Researcher: The target is an ABM domain-containing protein from Microbulbifer: MIYVLIEREIAPDMQSNYEQAARKLLNHAYRTVGFIEGQTYTAKENPLRRFTLSKWQSDLHWEHWYTSEERRGQMALLKPMLKEDERITILEAASE

The starting binder is an antibody Fv: VH: EVQLVESGGGLVQPGKSLKLSCEASGFTFSYHWMHWVRQAPGRGLESVAYINHDSSRIKYADAVKGRFTVSRDNAKNLLFLQMNILKSEDTAMYYCAREPYLHLYWGQGTMVTVSS VL: DIQMTQSPSSLPASLGDRVTINCQASQDTFGELNWYQQKPGKAPKLLIYYADNLEDGVPSRFSGSGSGRDSSFTISSLESEDIGSYYCQQLDQISVTFGPGTKLEIK

Predicted structure:
Amino acid sequence: MIYVLIEREIAPDMQSNYEQAARKLLNHAYRTVGFIEGQTYTAKENPLRRFTLSKWQSDLHWEHWYTSEERRGQMALLKPMLKEDERITILEAASE
Amino acid sequence: EVQLVESGGGLVQPGKSLKLSCEASGFTFSYHWMHWVRQAPGRGLESVAYINHDSSRIKYADAVKGRFTVSRDNAKNLLFLQMNILKSEDTAMYYCAREPYLHLYWGQGTMVTVSS
Amino acid sequence: DIQMTQSPSSLPASLGDRVTINCQASQDTFGELNWYQQKPGKAPKLLIYYADNLEDGVPSRFSGSGSGRDSSFTISSLESEDIGSYYCQQLDQISVTFGPGTKLEIK
């Protein structure tokens, strides 16, 4: 079981468009085999910074989704709305 | 090519049970969330239940919660609806539907009539 | 869960008319809204998904639009085969809700 943290910063004046596209993308992930759950967060000091934390059954399930044509198509709509490329961090449970 | 075939409907007395089946073909069944949707005669569409790929996420309409159980057998491409303690208000056409990504494709339905 | 309404509930119209059906949600749907046609005695059929995407094989006289809580479905020129009921539907991560339906009659 793994977690995937995705960080994005929305380009100026794109917040409403981003929210629509990002929710659609997350809902497609939600329907993908191996997706367990996900939650989206906003940085309190900067509403243009967005974080999604999702839980996946395995690295392989995440990689299949990440490289899928479905995700690629949805990301093509989303990328113009970002200040820069998204940052993705793959996480696993710590022993602490 | 893609087909959803519901079966198991019929006339049944109140308080009795029925088990509906939906046989899927022409697509990868285990990749789809599956739904049961019903329609009482002359009425609108009502979601009854849904079930995700591995049965880890299941939801029921309030009207059927505790009485109905949705299940799936991915090896046999079957979706089921066990309906217990049937009431006259459960009288409806029951549709099986597949959900690839946030929209539904429907079978032809099976009629359930609950009457004395 | 999200509540859905549709207007009108019944719609008599003439052949060739432009027909519009409205759907309102209790919350922003973010474009996660579909339209289904149900001809008398038949199963529902998908026409429009994601508010404005036309399903393959559906005639171009059908269209959808929507933003926020409000969505609409339009038939640009009504044909006799369009008789039936029309349902909007919201479907997201956890919510599945149908509108009450609009019965379209040609006279």

Where do they meet?

Modeller: Mainly along the target helix that carries Arg23, Lys24, Asn27, His28, Tyr30 and Arg31, and the loop after it. HC and LC mark the binder's heavy and light chains, each numbered sequentially. All structures and binding outcomes here are computed predictions, not assay results.

Researcher: The first round makes HC p.Pro100Tyr and p.Tyr101Leu. The proline grazes target Arg31, while the tyrosine lies against His28, Arg31 and Glu70. Is that a gain or a loss for binding?

Modeller: A predicted loss, so the starting design stays. No reliable pose emerges, and the two changes cannot be judged separately.

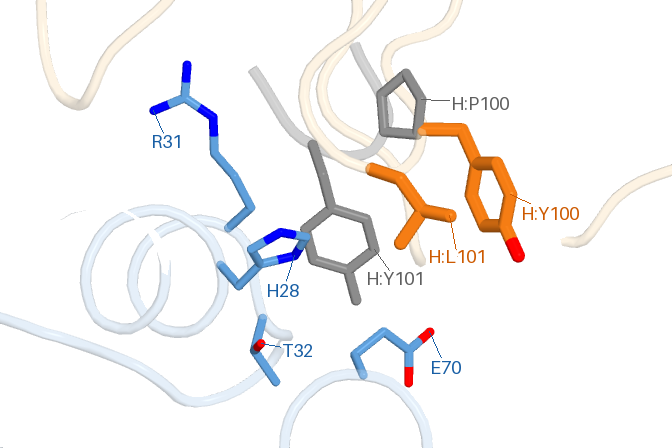
HC p.Pro100Tyr and p.Tyr101Leu, old side chains gray and new ones orange, with target His28, Arg31, Thr32 and Glu70 in blue. Throughout, dashed lines are the polar contacts of just the one model drawn; the text follows the consensus of the predictions, so the two can differ.

Researcher: Next come HC p.Arg57Asn, LC p.Phe30Asp and LC p.Glu32Ser. The arginine hydrogen-bonds to target Tyr30 and the Ile36 backbone. Both LC residues touch target Arg23, and the glutamate hydrogen-bonds to Asn27. Is this a worse binder?

Modeller: Yes, it is predicted to be. Its placement is uncertain, but three shorter side chains may fail to reach those partners.

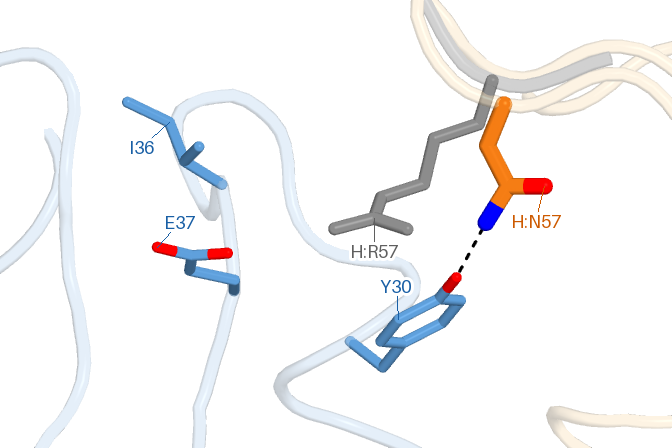
HC p.Arg57Asn with target Tyr30, Ile36 and Glu37.

Researcher: Take HC p.Tyr31Leu, HC p.Tyr101Glu and LC p.Glu32Arg. HC Tyr31 rests on target Val33, and the other two meet the helix as described. Which binds more tightly, variant or start?

Modeller: The start, by prediction. The variant has no dependable pose, though an arginine facing target Arg23 could be repelled.

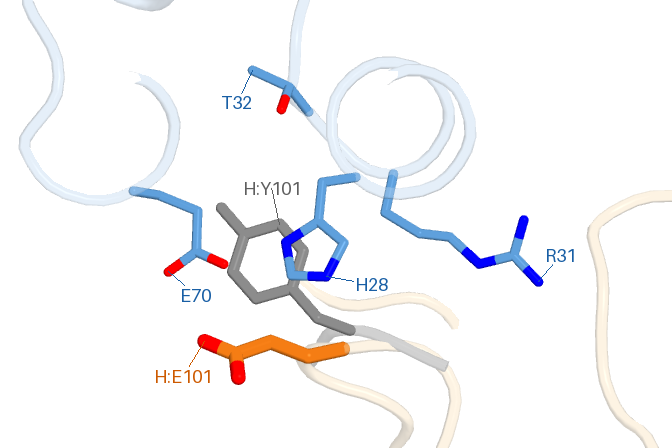
HC p.Tyr101Glu overlaid on the earlier pose, with target His28, Arg31, Thr32 and Glu70.

Researcher: Are HC p.Arg57Trp, LC p.Glu32Ile and LC p.Tyr50Thr likely to reinforce the interaction? The first two replace partners of target Tyr30 and Asn27. LC Tyr50 touches target Lys24 and hydrogen-bonds to His28.

Modeller: No, predicted binding is about the same, and the start stays. The tryptophan finds no steady contact, the isoleucine meets target Lys24 and Asn27, and the threonine skims Lys24. New packing elsewhere, including HC Leu102 against target His28, may offset the lost hydrogen bonds.

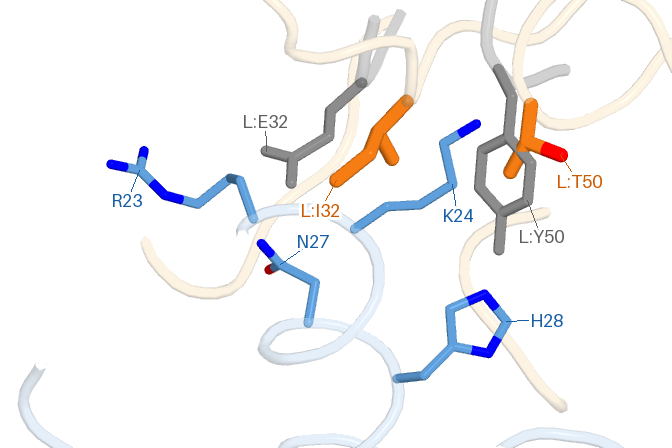
LC p.Glu32Ile and p.Tyr50Thr with target Arg23, Lys24, Asn27 and His28.

Researcher: LC Gln93 hydrogen-bonds to target Asn27 and leans on Tyr30. Is LC p.Gln93Leu a gain or a loss?

Modeller: Seemingly a loss in computed binding, with no trustworthy pose. Leucine cannot make that side-chain hydrogen bond, which may matter in this setting.

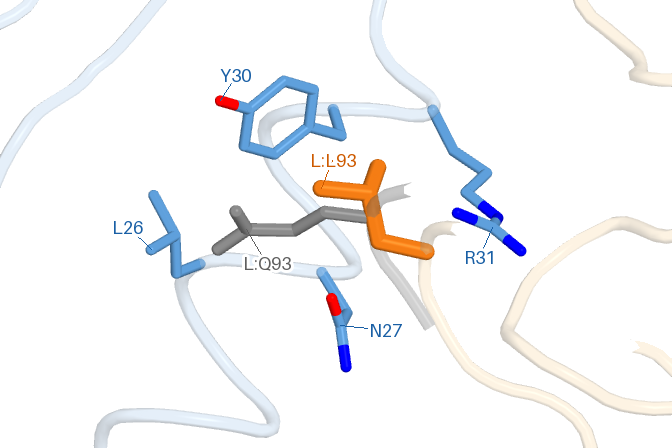
LC p.Gln93Leu with target Leu26, Asn27, Tyr30 and Arg31.

Researcher: LC p.Tyr50Ser removes the ring lying against target Lys24 and His28. Is the binder worse for it?

Modeller: No, it is predicted to bind better and becomes the best design so far. Serine only brushes target Lys24, while LC Glu32 moves against Lys24, giving up its Arg23 contact and Asn27 hydrogen bond. Less bulk may let the neighbouring loops settle on the helix.

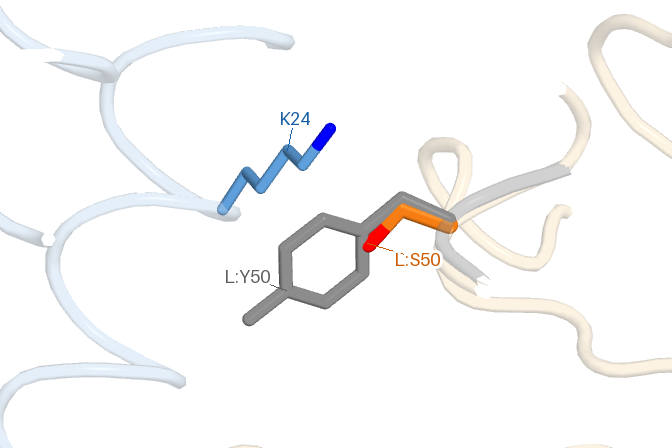
LC p.Tyr50Ser beside target Lys24, with the earlier binder overlaid on the variant's pose.

Researcher: LC Glu32 now touches target Lys24 and hydrogen-bonds to His28. Which binds more tightly, the LC p.Glu32Gln variant or the best design so far?

Modeller: The best design so far, by a wide predicted margin. The variant cannot be placed confidently. Glutamine keeps the shape but drops the charge, so this design may rely on attraction to the basic helix.

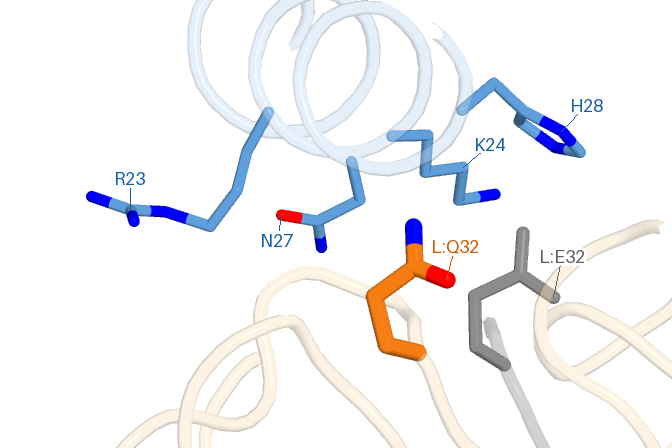
LC p.Glu32Gln with target Arg23, Lys24, Asn27 and His28.

Researcher: LC p.Glu32Asp shortens that same glutamate, and HC p.Leu102Thr replaces a leucine nestled against target Asn27, His28 and Arg31. Is the pair likely to reinforce binding?

Modeller: No, it is expected to undermine it. The pose is unresolved, but either shorter side chain might lose its reach.

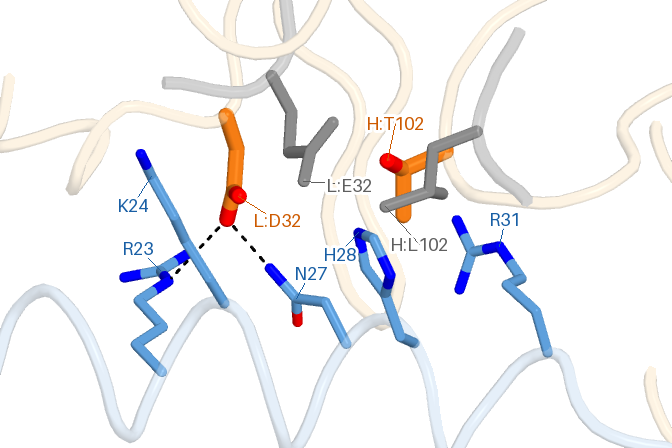
HC p.Leu102Thr and LC p.Glu32Asp with target Arg23, Lys24, Asn27, His28 and Arg31.

Researcher: LC Phe30 covers target Gln20 and Arg23, and LC Leu91 hardly reaches target Arg31. Are LC p.Phe30Leu and p.Leu91Phe together a gain or a loss?

Modeller: A modelled loss, without a clear pose. Removing one ring may cost packing, or adding the other may crowd the interface.

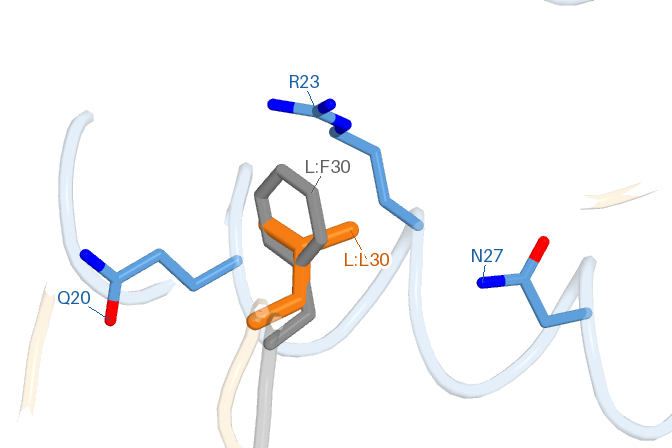
LC p.Phe30Leu with target Gln20, Arg23 and Asn27.

Researcher: Now HC p.His53Val joins LC p.Phe30Asp and p.Gln93Leu. The histidine hydrogen-bonds to the target's Arg31 backbone and touches Thr32 and Val33. The LC pair contacts the helix between target Gln20 and Arg31. Is this binder worse?

Modeller: Yes, far worse in the prediction, with no convincing pose. Disturbing both ends of the site may be too much, though no single change can be blamed.

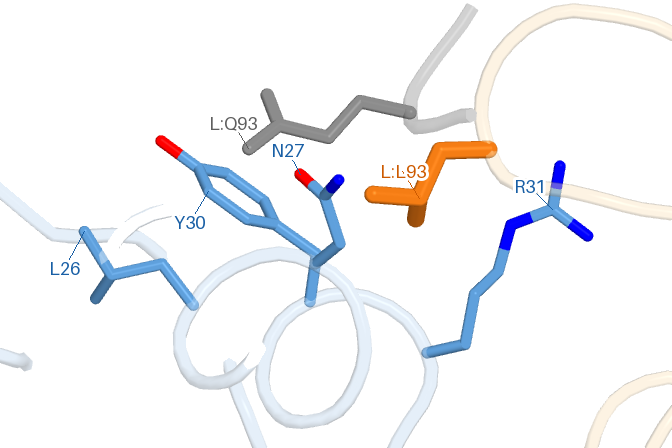
LC p.Gln93Leu with target Leu26, Asn27, Tyr30 and Arg31.

Researcher: HC p.His53Met alone replaces that histidine beside target Arg31, Thr32 and Val33. Which binds more tightly, this or the best design so far?

Modeller: The best design so far is predicted to, by a long way. The variant's pose is uncertain, but methionine, like valine, lacks the ring and the hydrogen-bond donor that seem to suit this exposed backbone.

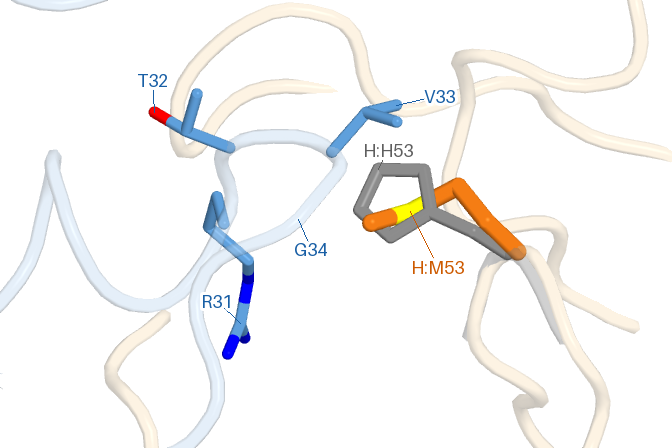
HC p.His53Met overlaid on the earlier pose, with target Arg31, Thr32, Val33 and Gly34.

Researcher: Are HC p.Tyr31Pro, HC p.Glu99Val and LC p.Asp28Glu likely to reinforce the interaction? The tyrosine touches target Val33, HC Glu99 forms a salt bridge with target Arg31, and the aspartate has no steady partner.

Modeller: No, they are predicted to weaken it. No firm pose results. Valine cannot pair with target Arg31, a plausible cause, although proline could also distort its loop.

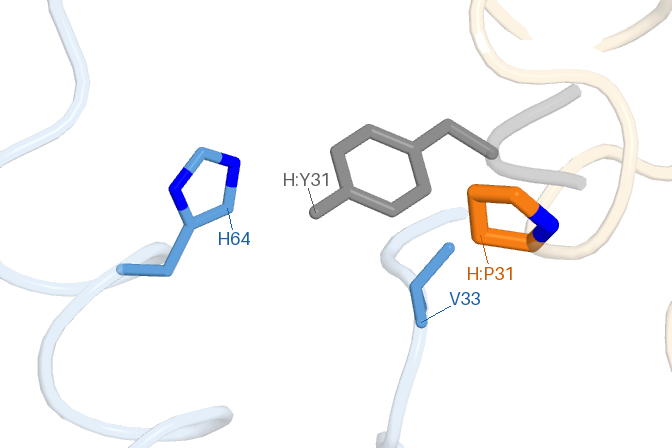
HC p.Tyr31Pro overlaid on the earlier pose, with target Val33 and His64.

Researcher: HC p.Leu102Met swaps the leucine against target Asn27, His28 and Arg31. Gain or loss?

Modeller: Neither, a wash in predicted binding, so leucine stays. Methionine touches the same residues, suggesting that a similarly sized hydrophobic side chain does the same job.

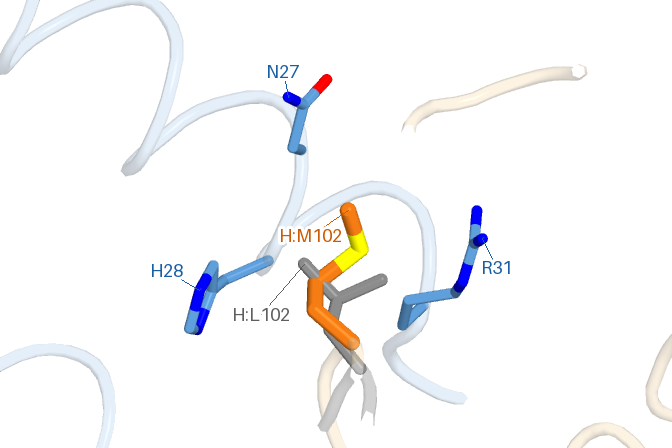
HC p.Leu102Met with target Asn27, His28 and Arg31.

Researcher: Consider HC p.Asp54Thr, HC p.Arg57Trp and LC p.Leu91Thr. The aspartate and leucine merely graze target Gln57 and Arg31 respectively, while the arginine hydrogen-bonds to Tyr30 and Ile36. Is the binder worse?

Modeller: Yes, its computed binding is far worse, and it cannot be placed reliably. Losing the arginine's bonds may contribute, but the same tryptophan appears in an earlier neutral round, so its companions or the background probably matter.

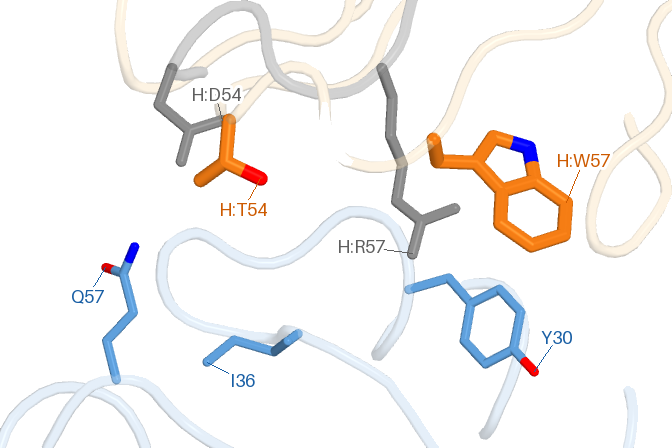
HC p.Arg57Trp and p.Asp54Thr with target Tyr30, Ile36 and Gln57.

Researcher: This round combines HC p.Pro100Tyr, HC p.Tyr101Leu and LC p.Gln93Leu. The proline skims target Arg31, the tyrosine meets His28, Arg31 and Glu70, and the glutamine engages Asn27, Tyr30 and Arg31. Which binds more tightly, the variant or the best design so far?

Modeller: The variant is predicted to, and all three changes carry forward. LC Leu93 spreads across target Arg23, Leu26, Asn27 and Tyr30, its backbone hydrogen-bonding to Asn27 and Arg31. LC Asp92 gains a salt bridge with target Arg23, and LC Ser50 a hydrogen bond to target Lys24. The new HC residues make little or no contact, and HC Trp33 and Arg57 loosen from target Tyr30.

The grip seems to shift toward LC. The HC pair and the LC change each lose on the starting design, so they may need each other, LC Ser50, or both.

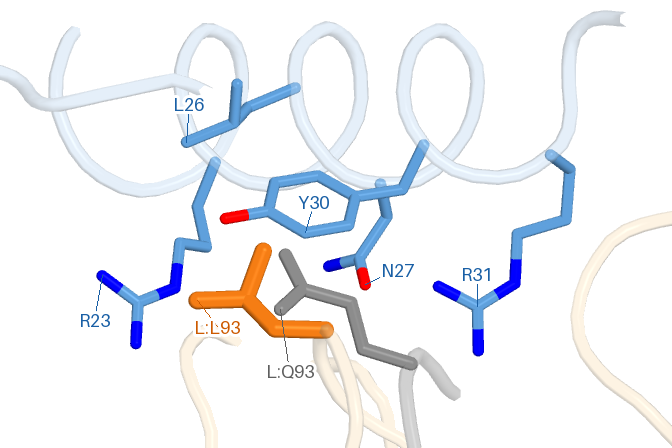
LC p.Gln93Leu with target Arg23, Leu26, Asn27, Tyr30 and Arg31.

Researcher: Are HC p.Arg57Lys, HC p.Glu99Pro and LC p.Glu32Leu likely to reinforce that interface? The arginine now just brushes target Tyr30 and Ile36, HC Glu99 pairs with target Arg31, and LC Glu32 touches target Lys24.

Modeller: No, they are expected to undermine it severely. The lysine forms a salt bridge with target Glu37, and the leucine meets Arg23 and Lys24. But proline loses the Arg31 salt bridge, and HC His53 lets go of target Arg31 and Thr32. Losing that anchor probably outweighs the additions.

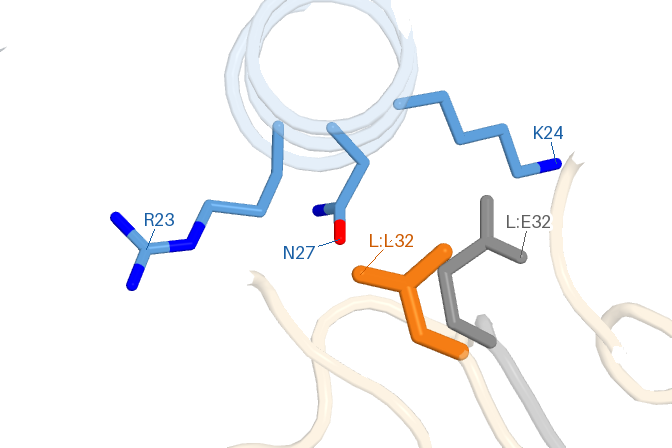
LC p.Glu32Leu with target Arg23, Lys24 and Asn27.

Researcher: LC Thr29 has no steady contact, and LC Glu32 still rests on target Lys24. Are LC p.Thr29Ile and p.Glu32Gln a gain or a loss?

Modeller: A predicted gain, and both are kept. The glutamine retains target Lys24 and hydrogen-bonds to Asn27. The LC Leu91 backbone also bonds to target Asn27, while LC Asp92 stops doing so. The isoleucine makes no steady contact, so contacts do not explain its role. Glutamine fares badly in the earlier round, but here the isoleucine may reshape the loop, or the Arg23 salt bridge may make the charge dispensable.

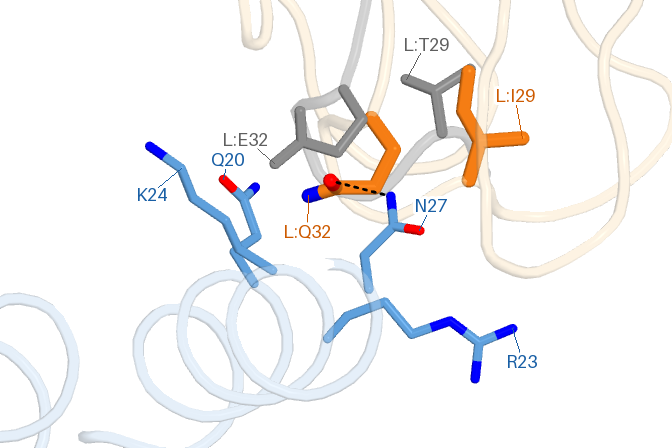
LC p.Glu32Gln and p.Thr29Ile with target Gln20, Arg23, Lys24 and Asn27.

Researcher: Which design is best overall?

Modeller: That one, with a confidently modelled interface and far better predicted binding than the start. It carries HC p.Pro100Tyr and p.Tyr101Leu, plus LC p.Thr29Ile, p.Glu32Gln, p.Tyr50Ser and p.Gln93Leu: VH: EVQLVESGGGLVQPGKSLKLSCEASGFTFSYHWMHWVRQAPGRGLESVAYINHDSSRIKYADAVKGRFTVSRDNAKNLLFLQMNILKSEDTAMYYCAREYLLHLYWGQGTMVTVSS VL: DIQMTQSPSSLPASLGDRVTINCQASQDIFGQLNWYQQKPGKAPKLLIYSADNLEDGVPSRFSGSGSGRDSSFTISSLESEDIGSYYCQQLDLISVTFGPGTKLEIK

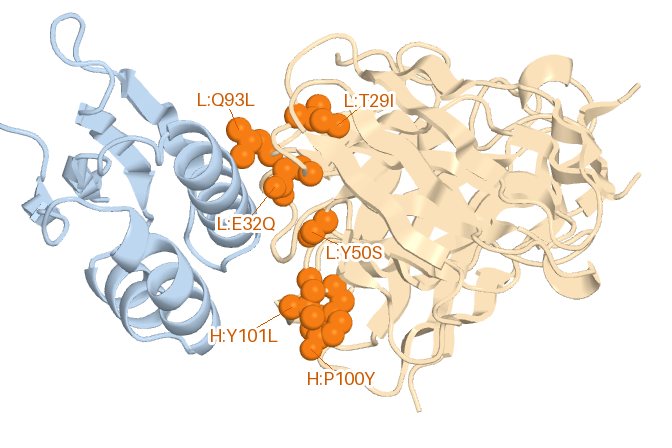
The whole final complex, target pale blue and binder pale orange, with side chains that differ from the start as orange spheres.

Researcher: What does this target want from a binder?

Modeller: The predictions favor surrounding target Arg31 with an acid at HC 99, tryptophan at HC 33, a hydrogen-bonding histidine at HC 53, and leucine or methionine at HC 102. Along the helix, they favor phenylalanine at LC 30 and an acid at LC 92 for target Arg23, with a small serine at LC 50 near target Lys24. Hydrophobic leucine at LC 93 and a glutamine at LC 32 bonding to target Asn27 are favored only alongside their accompanying changes.

They argue against nonpolar replacements for HC His53 or Glu99, and against dismissing a change after seeing it in only one background.